Designing a Nanobody Against Sigma-70: Lecture Notes on One Binding Site

The residue to notice first on this target, the RNA polymerase subunit sigma-70 (the chain used here may be a single domain of it), is an arginine. It sits in a strand, a positive charge beside a largely nonpolar patch, so a binder must answer a charge and cover greasy surface at the same time. Every structure and every effect on binding described here was computed, not measured in an experiment.

Target sequence: MSQKDVKESLLEQLRLQGKTADFYGDLVEDYMHYWKLKKDLIQDIKKRGIRYEAMNGNGIKVEKTNESVQNLQKTTAIMLKILSDLGLRDQISNESEADGYL
Starting nanobody: QVQLQESGGGLVQAGGSLRLSCVASGRTFSDDFMVWFRQAPGKERKFVAAIYLQQLIYAESVKGRFTISRDNAKNTVHLQMNSLKPEDTAVYYCHSENHLRGLIYWGKGTQVTVSS

Structure prediction before any mutation:
Amino acid sequence: MSQKDVKESLLEQLRLQGKTADFYGDLVEDYMHYWKLKKDLIQDIKKRGIRYEAMNGNGIKVEKTNESVQNLQKTTAIMLKILSDLGLRDQISNESEADGYL
Amino acid sequence: QVQLQESGGGLVQAGGSLRLSCVASGRTFSDDFMVWFRQAPGKERKFVAAIYLQQLIYAESVKGRFTISRDNAKNTVHLQMNSLKPEDTAVYYCHSENHLRGLIYWGKGTQVTVSS
Repeated sequence: MSQKDVKESLLEQLRLQGKTADFYGDLVEDYMHYWKLKKDLIQDIKKRGIRYEAMNGNGIKVEKTNESVQNLQKTTAIMLKILSDLGLRDQISNESEADGYL
Repeated sequence: QVQLQESGGGLVQAGGSLRLSCVASGRTFSDDFMVWFRQAPGKERKFVAAIYLQQLIYAESVKGRFTISRDNAKNTVHLQMNSLKPEDTAVYYCHSENHLRGLIYWGKGTQVTVSS
């Protein structure tokens, strides 16, 4: 699903619910920002790995978690919050479905 | 008490298959970044595969041969290893990260030995 397709799906769902206030559009723009960030974080993890080696202040090699892992988990939580604020998670509240992220 | 316990390692001939399991206990791991690493003797620990929600990530050296999967009902992560090569010989570690909860765990590892 392309970035354009995701955005259009969100806007159509809001339109069908009569949600026309400008702040809904702003929330969709925020969601699309995090959607792109999520893809970039996944690519960084594929490129640099889950953990990497760095030098500490004493010149000793240490292993560290790639910061993109934490940022991916935070970004996912923010995206879910935006969907809740848009009222779009209520459409699936009574049943478990694999409809993917919008 | 939270633990990760690997199993399914052993000795296998090149071209063979093994299925590793990582059973988590003490809490649910469904929201965790779950990872397999491996470490050959005298070498640094290397990434093998990871699963987070619907995202699957593989090291280039194992793509097409290894499959990571998760069974949340059993709190278990699997690594199906096919077409094994001597270069796959290592201790395989299960690893979990949940940075929203500040929780990071390592298993004790399971030995995989691939003979030619």

Residues are numbered sequentially along each chain. In the starting model, the binder's Glu97, in CDR3, formed a salt bridge with the target's Arg51. Phe33 and Val35 in CDR1 and the framework residue Phe47 covered the target's Ile50, while CDR2 lay along the target's helices. This starting nanobody was the first template.

The first design carried the mutation I57V. Ile57, in CDR2, had rested against the target's Lys46. The mutation was predicted to be deleterious, so the template stayed as it was. No reliable placement of Val57 was obtained; the likely reason is that valine, one carbon smaller, covers less surface.

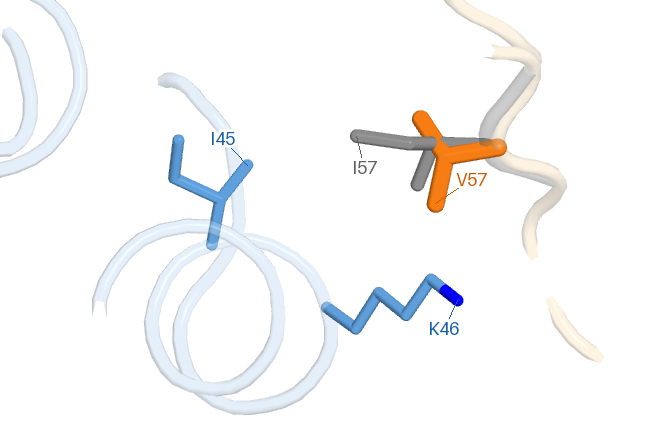
I57V, with the old side chain in gray, the new one in orange and the target's Ile45 and Lys46 in blue, the variant laid onto the earlier design's pose. The close-ups each come from a single predicted structure, whose polar contacts are dashed; only those that persist from model to model count as bonds in the text.

The next design carried N98Y, in CDR3. Asn98 had made only marginal contact with the target's Gln73. The design underperformed the template in silico and was set aside. The model could not settle where Tyr98 would go; the bulk of the new ring may have been hard to fit.

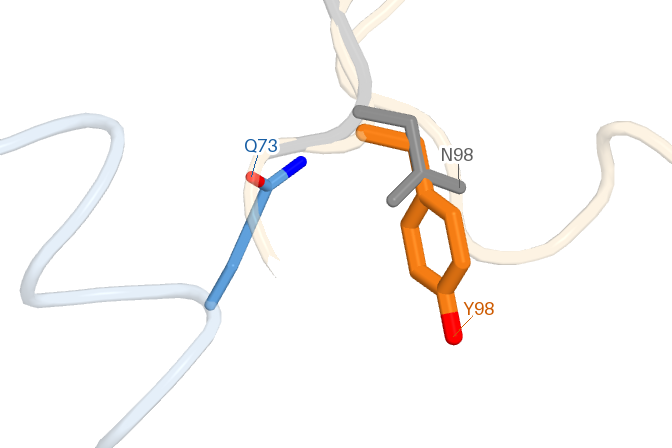
N98Y beside the target's Gln73.

L53E followed, in CDR2, where Leu53 had leaned on the target's Thr76. It too was predicted to be deleterious, and the template was kept. Glu53 had no dependable modelled position. Replacing a nonpolar side chain with a charged one probably cost favorable contact here.

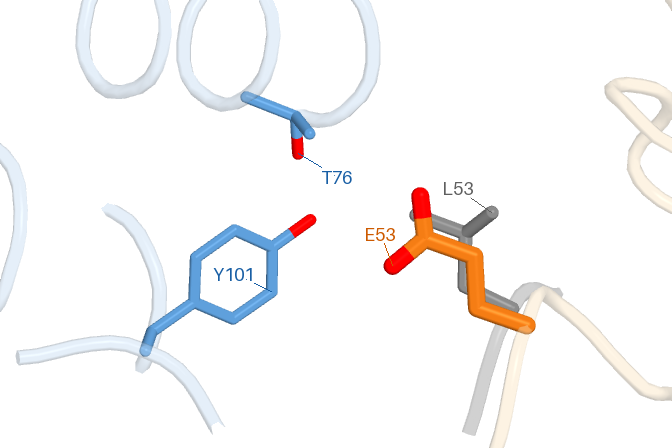
L53E near the target's Thr76 and Tyr101, the variant laid onto the earlier design's pose.

Another design combined F33N in CDR1 with Y52S in CDR2. Phe33 had covered the target's Ile45, Ile50 and Val69, and Tyr52 had lain against its Leu72 and Gln73. The pair underperformed the template in silico and was not carried forward. Neither new residue could be placed with confidence. Two aromatic rings had given way to small polar groups, which probably left nonpolar surface poorly covered, though the pair does not show which loss mattered more.

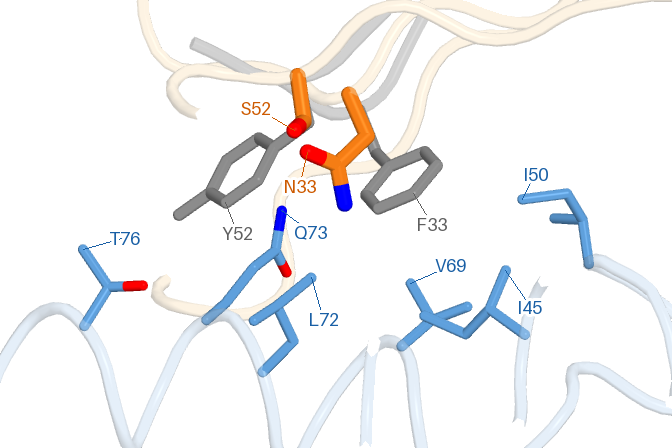
F33N and Y52S with the target's Ile45, Ile50, Val69, Leu72, Gln73 and Thr76, the variant laid onto the earlier design's pose.

A50W and L100I were then tried together. Ala50, in CDR2, had scarcely met the target's Ile50, while Leu100, in CDR3, had contacted its Gln73 and Lys74. The pair was predicted to be neutral, and the template did not change. Trp50 now contacted the target's Ile45 and Ile50, and Ile100 kept both of its predecessor's contacts. The added tryptophan contact brought no predicted gain, and the contacts do not say why.

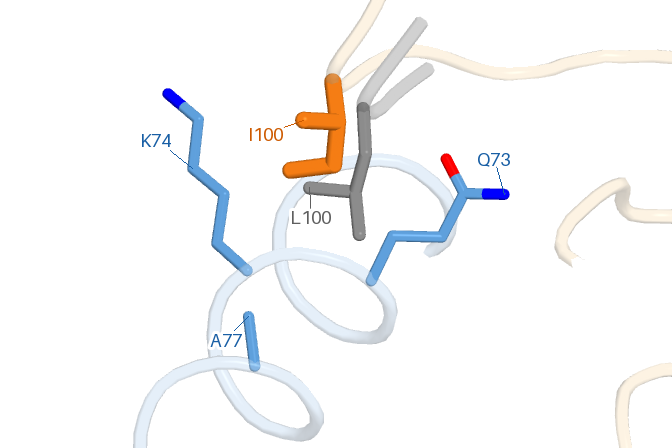
L100I with the target's Gln73, Lys74 and Ala77.

Q55K came next, in CDR2. Gln55 had sat against the target's Ile42. The mutation was predicted to be deleterious, and the template stood. Lys55 had no trustworthy modelled position; a likely problem is its positive charge, close to the target's own Lys46.

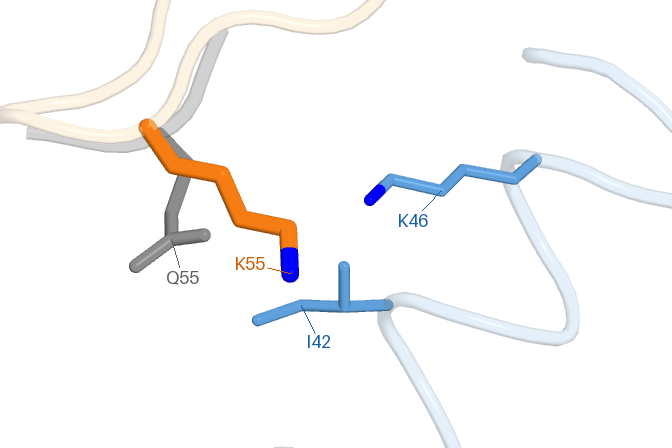
Q55K with the target's Ile42 and Lys46, the variant laid onto the earlier design's pose.

Position 98 was revisited with N98P, again replacing an asparagine that only grazed the target's Gln73. This design also underperformed in silico and was dropped. Pro98 could not be placed reliably. Proline is rigid, which may not have suited this loop.

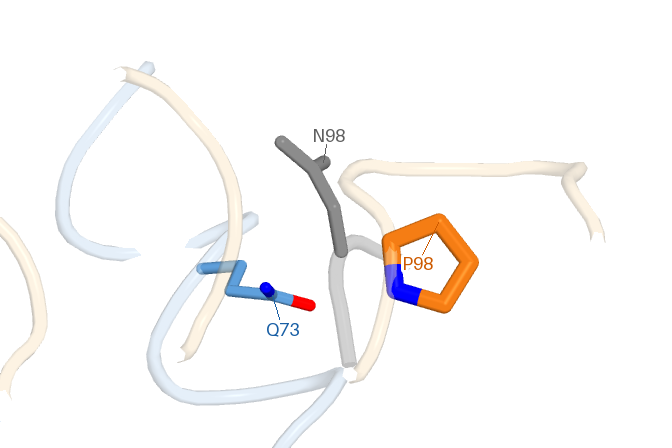
N98P beside the target's Gln73.

D31Y changed CDR1, where Asp31 had made slight contact with the target's Gln73. This design outperformed the template in silico and became the new template, with Tyr31 in place. The modelled pose shifted. The backbone of Tyr31 hydrogen-bonded to the target's Gln73, and its side chain met the target's Glu97, Ala98, Gly100 and Tyr101. Elsewhere, the binder's Tyr52 gained a hydrogen bond to Thr76 and its His95 one to Arg51, while Glu97 and His99 lost their contacts with Thr65. A large aromatic ring probably offered more contact surface than the short, charged aspartate.

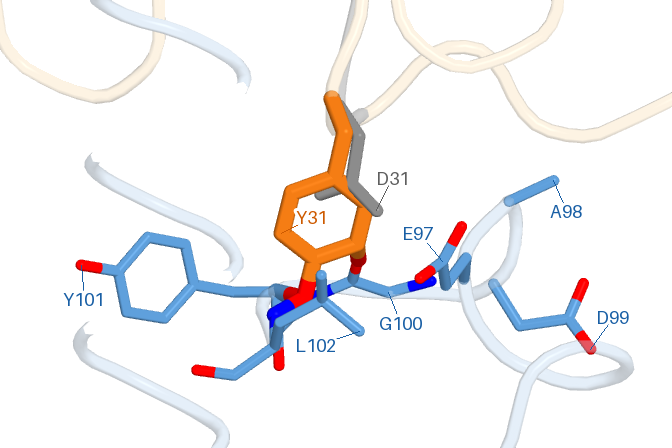
D31Y with the target's Glu97, Ala98, Asp99, Gly100, Tyr101 and Leu102, the old binder laid onto the new pose.

On this template, S30N in CDR1 was paired with Y52I in CDR2. Ser30 had only brushed the target's Tyr101; Tyr52 had contacted its Leu72 and Gln73 and hydrogen-bonded to its Thr76. The pair was predicted to be strongly deleterious, so the template was retained. Neither replacement had a confident position. Isoleucine cannot form a side-chain hydrogen bond, which may explain part of the loss, but the two mutations were not separated.

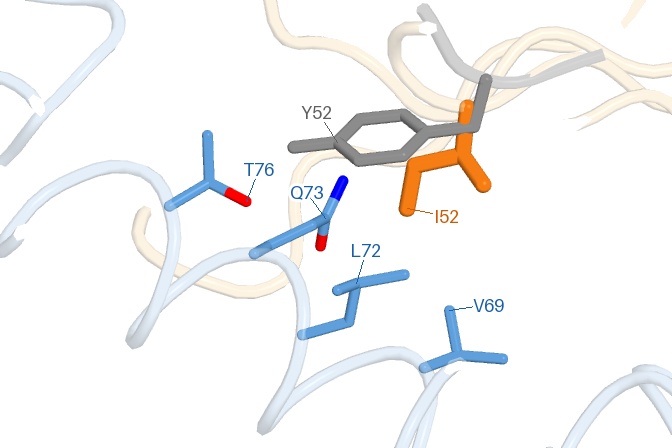
Y52I with the target's Val69, Leu72, Gln73 and Thr76.

L53W and I57V were combined in another CDR2 design. In the shifted pose, Leu53 made only light contact with the target's Thr76, and Ile57 now lay against its Ile45. The pair underperformed the template in silico and went no further. The model fixed neither new side chain. The smaller valine probably covered less surface, as before; what the tryptophan contributed remains unknown.

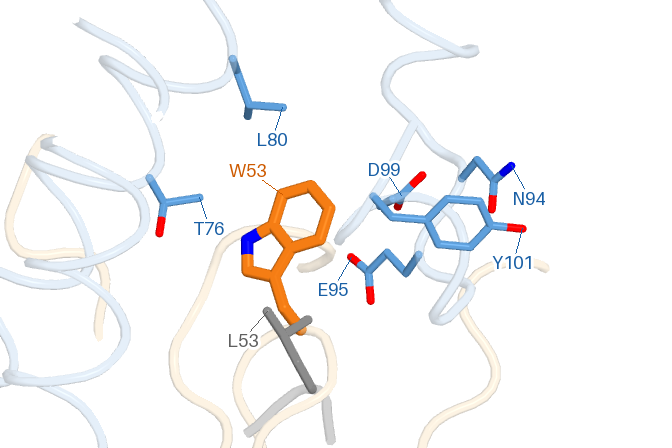
L53W with the target's Thr76, Leu80, Asn94, Glu95, Asp99 and Tyr101.

L53I was then tested alone, at the same lightly contacting leucine. It was predicted to be beneficial, and Ile53 joined Tyr31 in the template. Ile53 still made only light contact with the target's Thr76, and the binder's Tyr31 lost its contact with the target's Tyr101. These contacts do not explain the improvement.

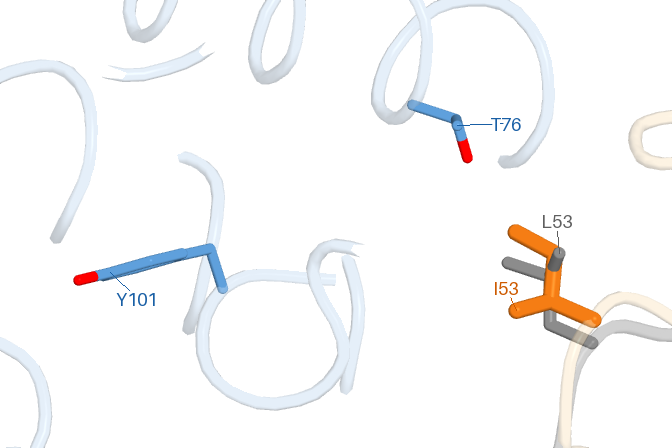
L53I with the target's Thr76 and Tyr101.

L56F and I57G changed neighboring CDR2 positions. Leu56 had made marginal contact with the target's Lys46, and Ile57 had rested against its Ile45. This design fell far below the template in silico, and neither mutation was kept. No firm position emerged for either residue. Glycine has no side chain to replace the isoleucine's contact, a likely contributor, though the phenylalanine's share cannot be separated.

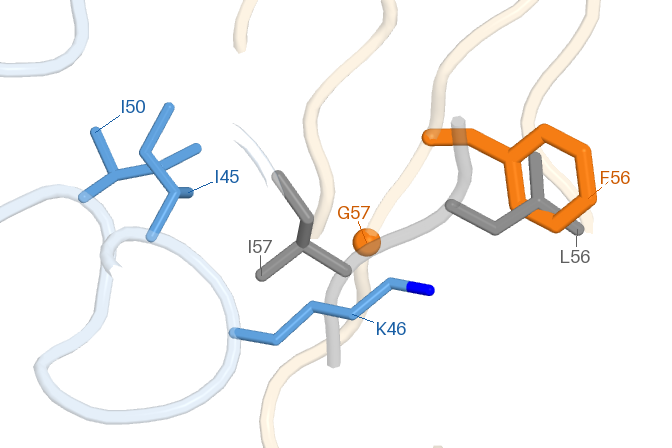
L56F and I57G with the target's Ile45, Lys46 and Ile50.

Q55L in CDR2 was joined with N98D in CDR3. Gln55 had touched the target's Ile42, and Asn98 had made slight contact with its Gln73. The pair outperformed the template in silico, and both mutations were carried forward. Leu55 now reached the target's Ile42, Ile45 and Lys46, while Asp98 kept the same slight contact. The backbone of His99 gained a hydrogen bond to Gln70, Phe37 lost its contact with Arg51, and the binder's Glu44 no longer sat close to the target's like-charged Glu53. Nonpolar leucine suits the two isoleucines, but the gain belongs to the pair.

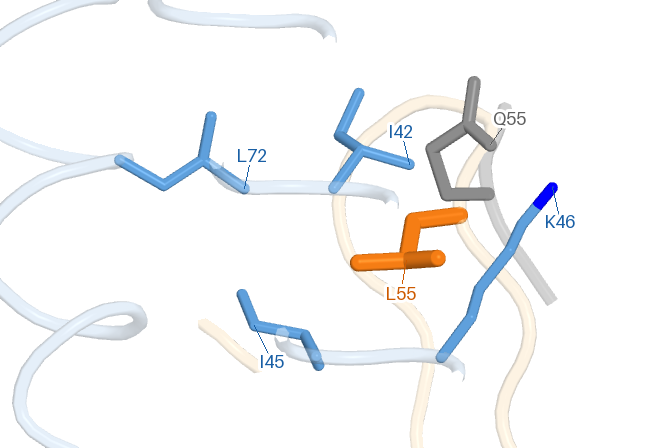
Q55L with the target's Ile42, Ile45, Lys46 and Leu72.

R101Q altered a CDR3 residue that had no steady contact with the target. The mutation was predicted to be neutral, and the template kept Arg101. Gln101 made no steady contact either, although His99 gained one with the target's Gln73. A side chain this detached from the target probably had little to lose.

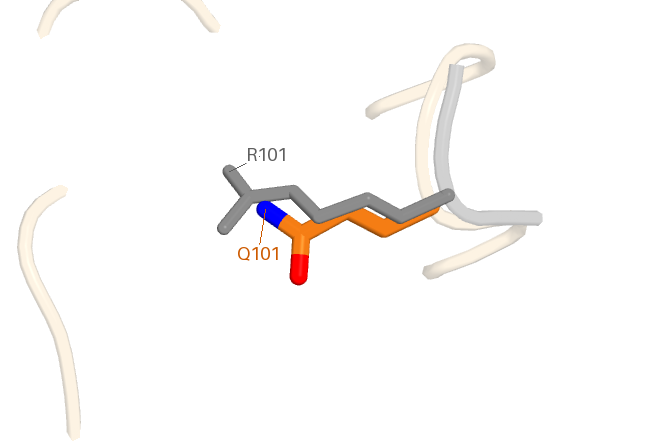
R101Q, with no target residue close enough to be drawn.

Y31D put aspartate back at position 31. By now Tyr31 contacted the target's Thr76 and Leu80, and its backbone hydrogen-bonded to Gln73. The mutation was predicted to be strongly deleterious, and Tyr31 stayed. Asp31 made only slight contact with Gln73. His99 lost its backbone hydrogen bond to Gln70, and Gln54 its contact with Asp99, despite new contacts from Phe37 to Arg51 and His99 to Gln73. The small, charged side chain probably could not replace the ring's contact with Leu80.

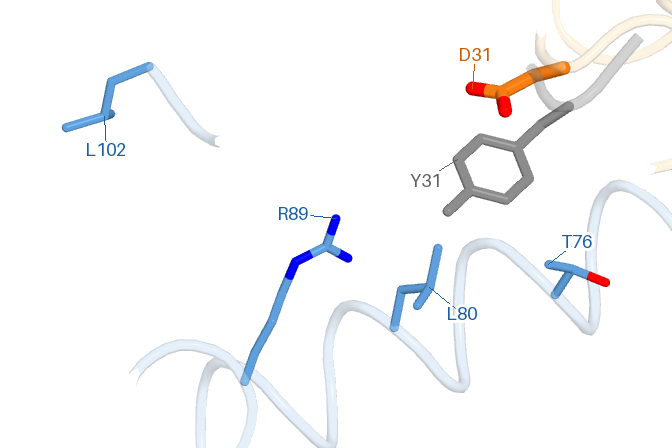
Y31D with the target's Thr76, Leu80, Arg89 and Leu102.

D32G changed the neighboring CDR1 residue, which had only grazed the target's Gln73. This design underperformed the template by a wide margin in silico, and Asp32 was retained. Gly32 made the same slight contact, but Tyr31 lost its backbone hydrogen bond to Gln73 and its contacts with Thr76 and Leu80. The harm therefore seems to have been indirect, passing through Tyr31.

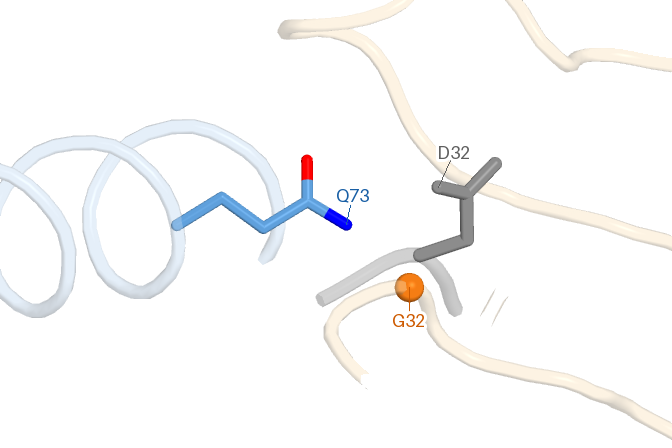
D32G beside the target's Gln73.

The best design overall was therefore the starting nanobody with D31Y, L53I, Q55L and N98D, predicted to be far better than the start.

Final nanobody: QVQLQESGGGLVQAGGSLRLSCVASGRTFSYDFMVWFRQAPGKERKFVAAIYIQLLIYAESVKGRFTISRDNAKNTVHLQMNSLKPEDTAVYYCHSEDHLRGLIYWGKGTQVTVSS

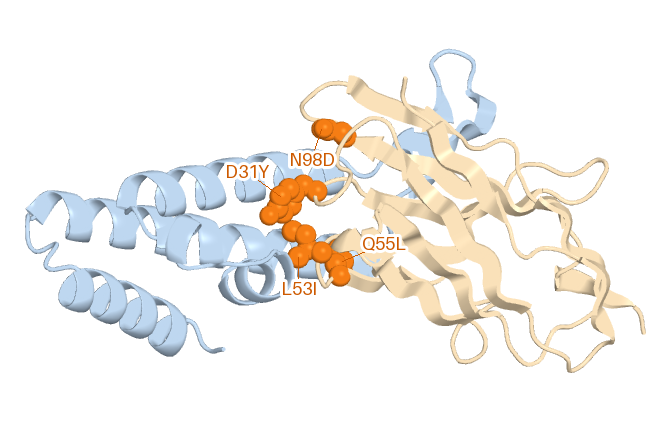
The whole final complex, with the target in pale blue, the binder in pale orange and the side chains that differ from the start as orange spheres.

Taken together, the predictions favored a binder that covered the target's nonpolar surface with well-sized side chains and kept an acid for Arg51. Position 31 gave the clearest lesson: tyrosine was favored over aspartate in both directions, and Asp32 beside it appeared to support that tyrosine. Aromatic residues at 33 and 52 looked valuable against Ile50, Val69 and Leu72, although their replacements were tested only alongside other mutations. In CDR2, isoleucine was favored at 57, where valine alone was worse. Isoleucine was also favored at 53, where glutamate was not. At 55, leucine looked suitable and lysine did not, but leucine's benefit was never separated from that of Asp98. At 98 itself, tyrosine and proline were both unfavorable. Glu97, with its predicted salt bridge to Arg51, was never varied, so keeping it is a sensible inference, not a tested result. Position 101 appeared free to change. The predictions advise against trimming the nonpolar contacts in CDR2, placing a positive charge near Lys46, or disturbing the CDR1 residues around Tyr31.